The binder covers a patch of a bacterial acetyltransferase where the N-terminal stretch of the chain shown lies beside a helical region. The surface offers exposed backbone along with aromatic and aliphatic side chains.

Target sequence: MIGNDVWIGYGATIMPGINIGDGAIIGAQSVVTRDVPSYRIVGGNPAQEIRKRFEDSMIEDLLNIRWWDWDIQKITRHLHAICGADIEVLRRAFDSE

Starting binder, an 89-residue miniprotein: SNYGKPLYELIFKLPGIKVFILVGKDEYGNNIFLLKEESKNEDRPVFFDAPFKNLSDEKVIELSKDAIKIVLPGKKFKLISIKKFKNLQ

In silico complex, binder last:
């Protein structure tokens, strides 16, 4: 299962039966042979954990905002903030839209 | 926060669902493909980056199919729509 807000580098391989947590980043050309926890960055062959993607407070905010549940039009309008992890824009879009 | 609007939107039909691919560029010029299933049970937006500087329509379609194969392996799919957007400055 691949979660939400997952970033997959070109040429990565994810073995069958592997769970990829929400917000994980898979480096290009990586071979993922074990489950990846949420909001971790992994890379290599076999893929190893490098670090967390964000501070814990920002991870909590993203999990509450859940921009991946927005309809496609709202995602499209805010694609720049989603790609850039602009949490202030995402909070405002969550609160006011 | 220097990302532009999407360059492309592709829609693929899979059994019982649609999958949207939004293609754009990050602030470094890398191509980013956002994959979103329109099914509420399988709503899993996933980004796929591609390190190509120049994208033809054919390459965009190829890479979108590659992203689907990685995220939704073993699923049959068919391209049903492709929109191109003009770059804003």

All structures and binding outcomes here are computed predictions, with no experimental measurements behind them.

## Variant 1: R44W

The starting design, our first incumbent, cannot be placed reliably on the target, so its Arg44, in strand 4, has no assignable partners. Does R44W hurt binding?

Prediction: Yes, it hurts. The placement stays uncertain, and no contacts explain the loss.

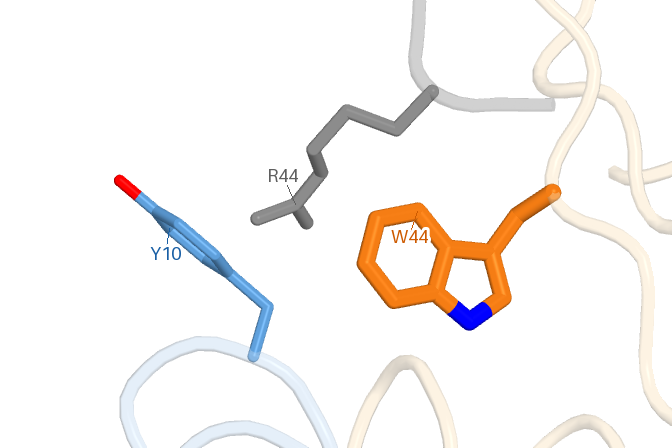
R44W near target Tyr10, with the old binder laid onto the new pose, the old side chain gray, the new one orange and target residues blue. These views use one predicted model apiece and draw its polar contacts as dashes; the text counts only contacts that most of the models share.

## Variant 2: L22K

Binder Leu22, in strand 2, likewise has no dependable contacts. Is L22K a help, a hindrance, or neither?

Prediction: A hindrance. No clear pose emerges. A charge may be unwelcome at this hydrophobic position, but that is conjecture.

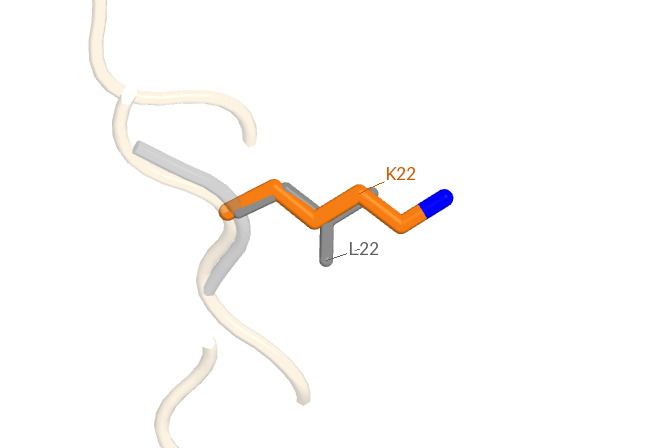
L22K, with the old binder laid onto the new pose and no target residue close enough to draw.

## Variant 3: L34V

Binder Leu34 sits in strand 3, its partners also unknown. What is the effect of L34V on binding?

Prediction: Negative. With the docking unresolved, the cause is unclear, and the starting design stays.

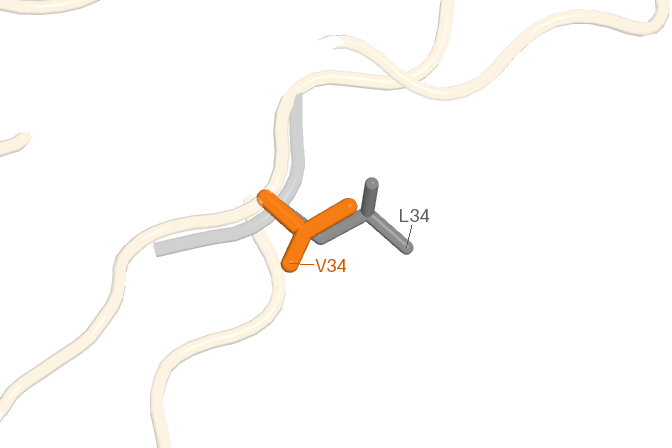
L34V, with the old binder overlaid on the new pose and no target residue near enough to show.

## Variant 4: P45F

Binder Pro45, in strand 4, has no established contacts either. Should we expect P45F to leave binding intact, or change it?

Prediction: Change it, for the better. A definite pose appears. The backbone of Phe45 hydrogen-bonds to target Asn4 and the backbone of Asp5, and the residue rests against target Trp67, Trp68 and Ile75. Proline lacks a backbone NH, so its removal may matter as much as the new ring. This becomes the incumbent.

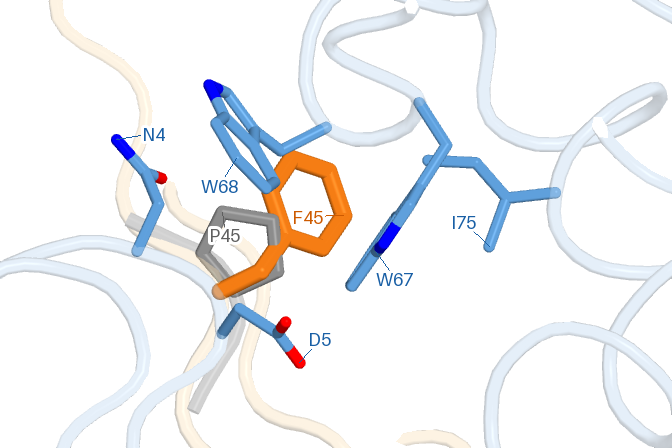
P45F with target Asn4, Asp5, Trp67, Trp68 and Ile75.

## Variant 5: S1L and I32Y

Binder Ser1, in a loop, makes no lasting contact, while Ile32, in strand 3, leans on target Trp7. Do S1L and I32Y together strengthen the hold?

Prediction: No, binding gets weaker. Leu1 reaches target His80, and Tyr32 lies against target Leu79 instead of Trp7. That exchange may be costly, but neither mutation is tested alone.

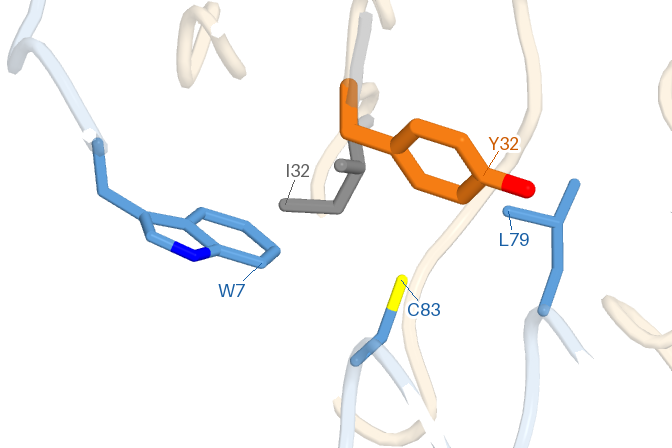
I32Y with target Trp7, Leu79 and Cys83.

## Variant 6: F45D

Binder Phe45 links target Asn4 and Asp5 with the Trp67, Trp68 and Ile75 cluster. Does F45D hurt binding?

Prediction: Yes, severely. The binder no longer docks convincingly. A carboxylate is probably expensive to bury among those hydrophobic residues, and target Asp5 may repel it.

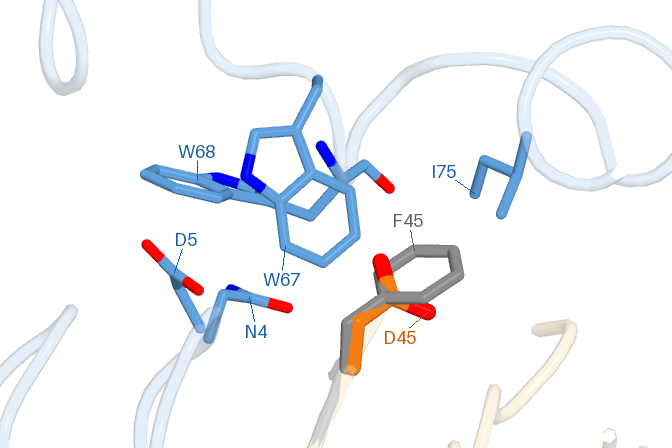
F45D with target Asn4, Asp5, Trp67, Trp68 and Ile75.

## Variant 7: D43S

Binder Asp43, in strand 4, only grazes target Asn4 and Trp68. What is your verdict on D43S: help, hindrance, or neither?

Prediction: A help. The backbone of Ser43 hydrogen-bonds to target Asn4. A small, neutral residue plausibly settles more easily near target Asp5. D43S joins P45F in the incumbent.

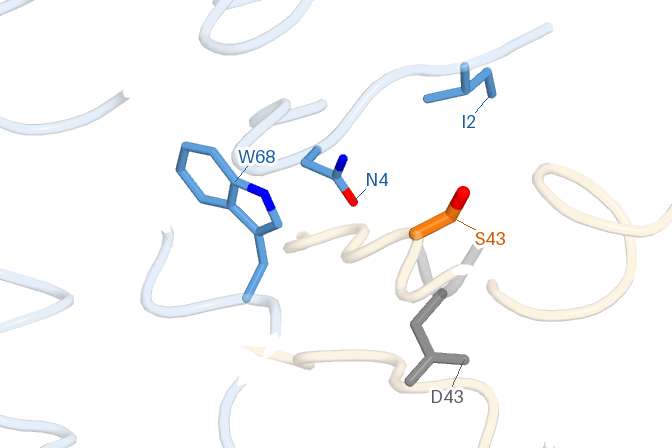
D43S with target Ile2, Asn4 and Trp68.

## Variant 8: K5W

Binder Lys5, in a loop, brushes target Leu79. What does K5W do to binding?

Prediction: Neutral. Trp5 settles against Leu79 and the pose shifts, giving binder Asp49 a backbone hydrogen bond with target Tyr10. However, binder Tyr3 leaves target His80, and binder Pro6 leaves target Thr76 and Leu79. Gains and losses seem to cancel, and the incumbent stands.

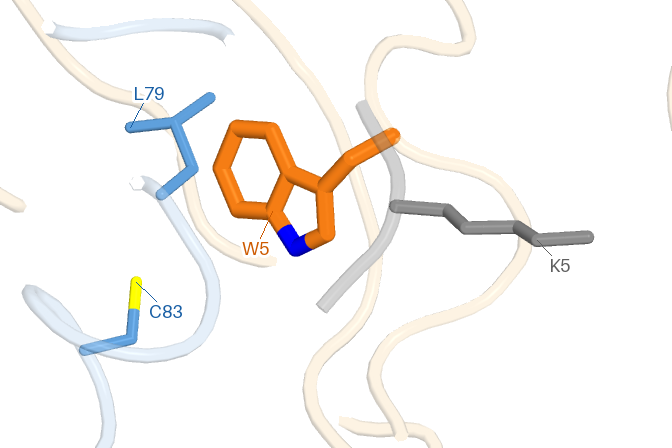
K5W with target Leu79 and Cys83.

## Variant 9: G24A and F47K

Binder Gly24, in strand 2, skims target Leu79, and Phe47, in strand 4, scarcely meets target Ile8. Will G24A with F47K leave binding intact, or change it?

Prediction: Leave it about intact. Ala24 remains marginal, while Lys47 lies along target Trp7 and pairs its backbone with Ile8. Binder Leu34 gains target Leu79 and binder Phe45 gains target Val6 and Ile82, but binder Ile32 loses Trp7. The contacts do not explain why no benefit follows. Neither mutation is kept.

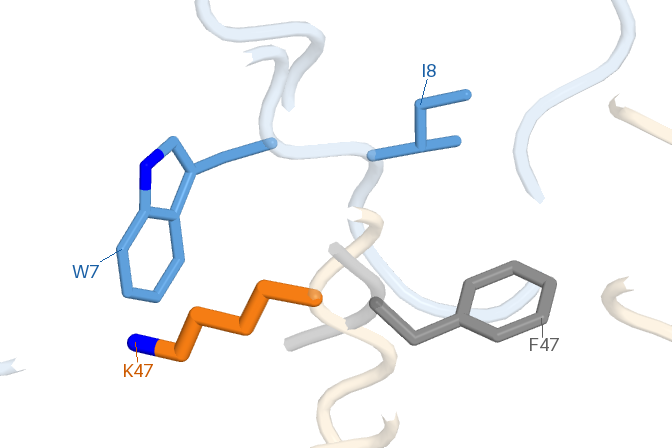
F47K with target Trp7 and Ile8.

## Variant 10: F45A

In the incumbent, which now carries Ser43, binder Phe45 rests on target Ile8. Does F45A strengthen the hold?

Prediction: Yes, it strengthens binding. Ala45 recovers the backbone hydrogen bonds to target Asn4 and Asp5 and nestles against Trp67 and Trp68. Binder Phe47 gains target Cys83, and binder Asp49 engages target Gly9 and Tyr10, although binder Ile32 and Lys36 lose target Trp7 and Asp71, respectively. A methyl group probably lets the strand seat better, suggesting that P45F helped largely by removing proline. Ala45 is carried forward.

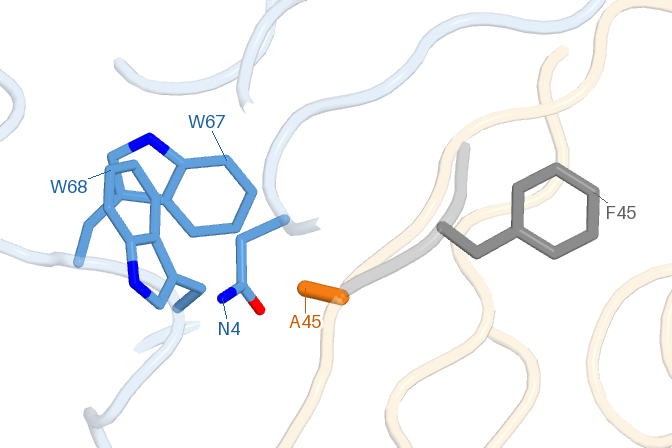
F45A with target Asn4, Trp67 and Trp68, the old binder laid onto the new pose.

## Variant 11: E42K and S81K

Neither binder Glu42, in strand 4, nor Ser81, in strand 5, touches the target consistently. Do E42K and S81K hurt binding?

Prediction: No, they help. Lys42 just reaches target Met1, and Lys81 has no regular partner, so contacts explain little. Added positive charge may suit the target's aspartates, though the credit cannot be divided. Both enter the incumbent.

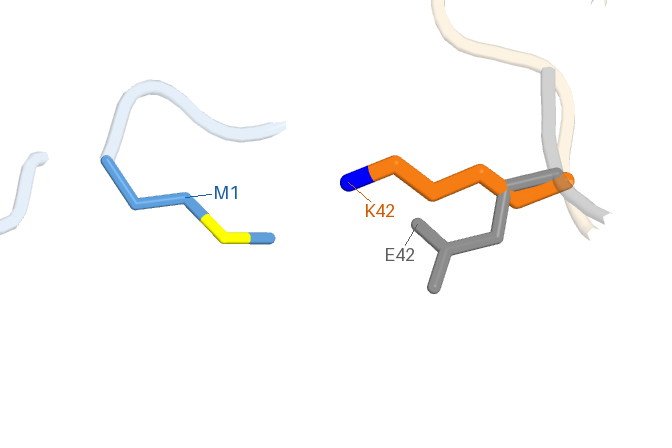
E42K with target Met1.

## Variant 12: L34V

Binder Leu34 now presses against target Trp67. In this setting, is L34V a help, a hindrance, or neither?

Prediction: A hindrance. Val34 loses Trp67 and merely brushes target Leu79. Binder Phe85 gains target Thr76, but binder Pro6, Phe47 and Asp49 each give up packing. Valine is probably too short to reach the tryptophan.

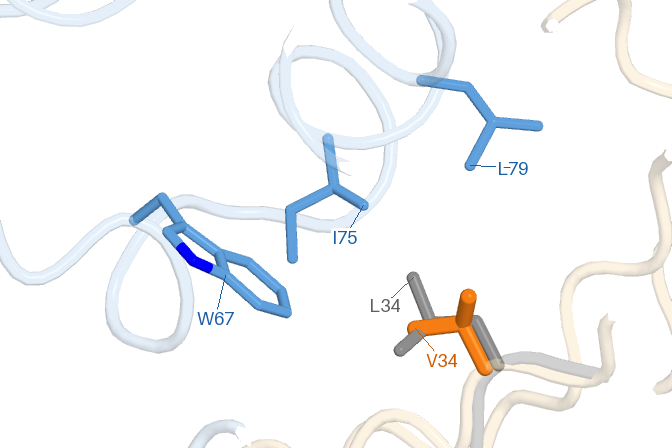
L34V with target Trp67, Ile75 and Leu79.

## Variant 13: K36L

Binder Lys36, in strand 3, hydrogen-bonds to the backbone of target Trp68 and Trp70 and lies across Ile72 and Ile75. A verdict on the effect of K36L on binding?

Prediction: Negative. Leu36 keeps both isoleucines but forfeits the hydrogen bonds, and nearby packing rearranges. Lysine apparently does two jobs here, and leucine can take over only the nonpolar one.

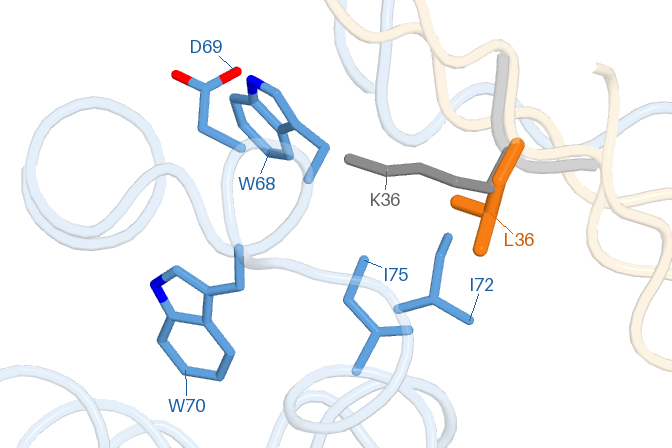
K36L with target Trp68, Asp69, Trp70, Ile72 and Ile75.

## Variant 14: L63V

Binder Leu63, in helix 1, makes only glancing contact with target Tyr10. Should L63V leave binding intact, or change it?

Prediction: Change it, much for the worse. No trustworthy pose remains. So slight a contact hardly explains this; perhaps valine, branched at its beta carbon and less suited to helices, disturbs the binder's own fold.

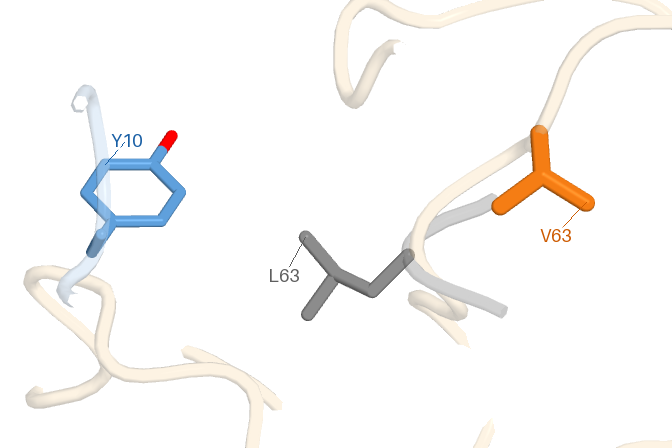
L63V with target Tyr10, the variant laid onto the earlier design's pose.

## Variant 15: L34Y

The incumbent retains Leu34 against target Trp67. Does L34Y tighten its grip?

Prediction: No, binding gets far weaker. Tyr34 touches both Trp67 and Ile75 of the target. Binder Ile32 trades target Cys83 for Trp7, binder Lys36 gains target Asp71, and binder Asp49 loses target Gly9. The ring may crowd the interface, though these shifts do not account for so large a loss.

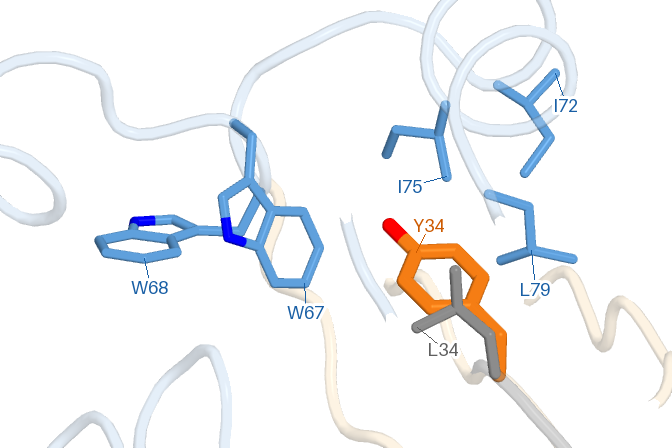
L34Y with target Trp67, Trp68, Ile72, Ile75 and Leu79.

## Variant 16: A45Q and I70Y

Binder Ala45 bonds to target Asn4 and Asp5 and contacts Trp67 and Trp68. Binder Ile70, in helix 1, grazes target Ile2 and Ile8. Do A45Q and I70Y hurt binding?

Prediction: Yes, they hurt. Gln45 keeps Asp5 and the tryptophans, loses Asn4, and adds hydrogen bonds to the target backbone at Val6 and Trp68. Tyr70 meets target Ile8, Ala12 and Ile14 and bonds to the backbone of Ala12 and Thr13. Burying polar groups may cost more than these bonds repay, but either mutation could be responsible.

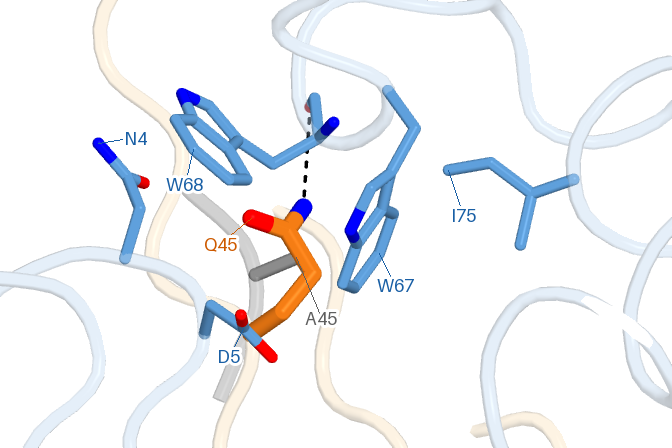
A45Q with target Asn4, Asp5, Trp67, Trp68 and Ile75.

## What the target asks of a binder

The best design carries E42K, D43S, P45A (by way of phenylalanine) and S81K. It is predicted to bind far better than the start, with a confidently modelled interface.

Final sequence: SNYGKPLYELIFKLPGIKVFILVGKDEYGNNIFLLKEESKNKSRAVFFDAPFKNLSDEKVIELSKDAIKIVLPGKKFKLIKIKKFKNLQ

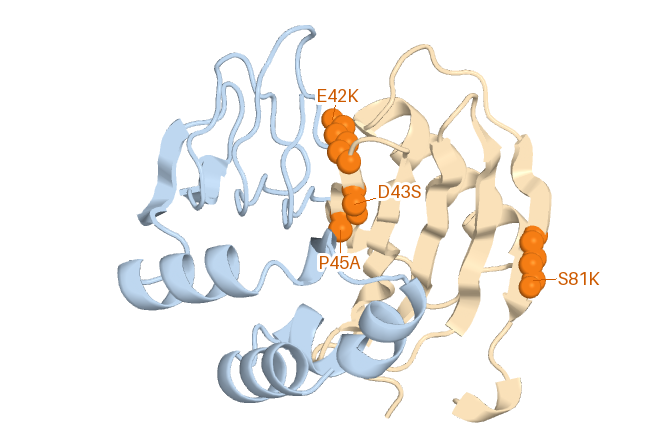
The whole final complex, with the target pale blue, the binder pale orange and side chains that differ from the start as orange spheres.

The predictions favor a binder whose strand 4 runs along the target's N-terminal stretch, with Ala45, Phe47 and Asp49 pairing backbone to backbone with target Asp5, Val6 and Ile8. Binder Val46 and Phe48 cover target Ile8, while binder Pro51 and Phe52 meet target Tyr10. Position 45 does best small and nonpolar, and position 43 small and neutral. Lysines at 42 and 81 are favored as a pair.

Against the target's helical region, the predictions favor leucine at binder position 34 and lysine at 36, which combines packing with hydrogen bonding. Binder Tyr3, Pro6, Phe20, Leu22 and Ile32 extend this largely hydrophobic cover, and Leu63 is worth keeping despite its slight contact.

They disfavor proline or aspartate at 45, valine or tyrosine at 34, leucine at 36 and valine at 63. Extra contacts alone do not ensure better predicted binding; side chains that let the strand seat well appear to matter more.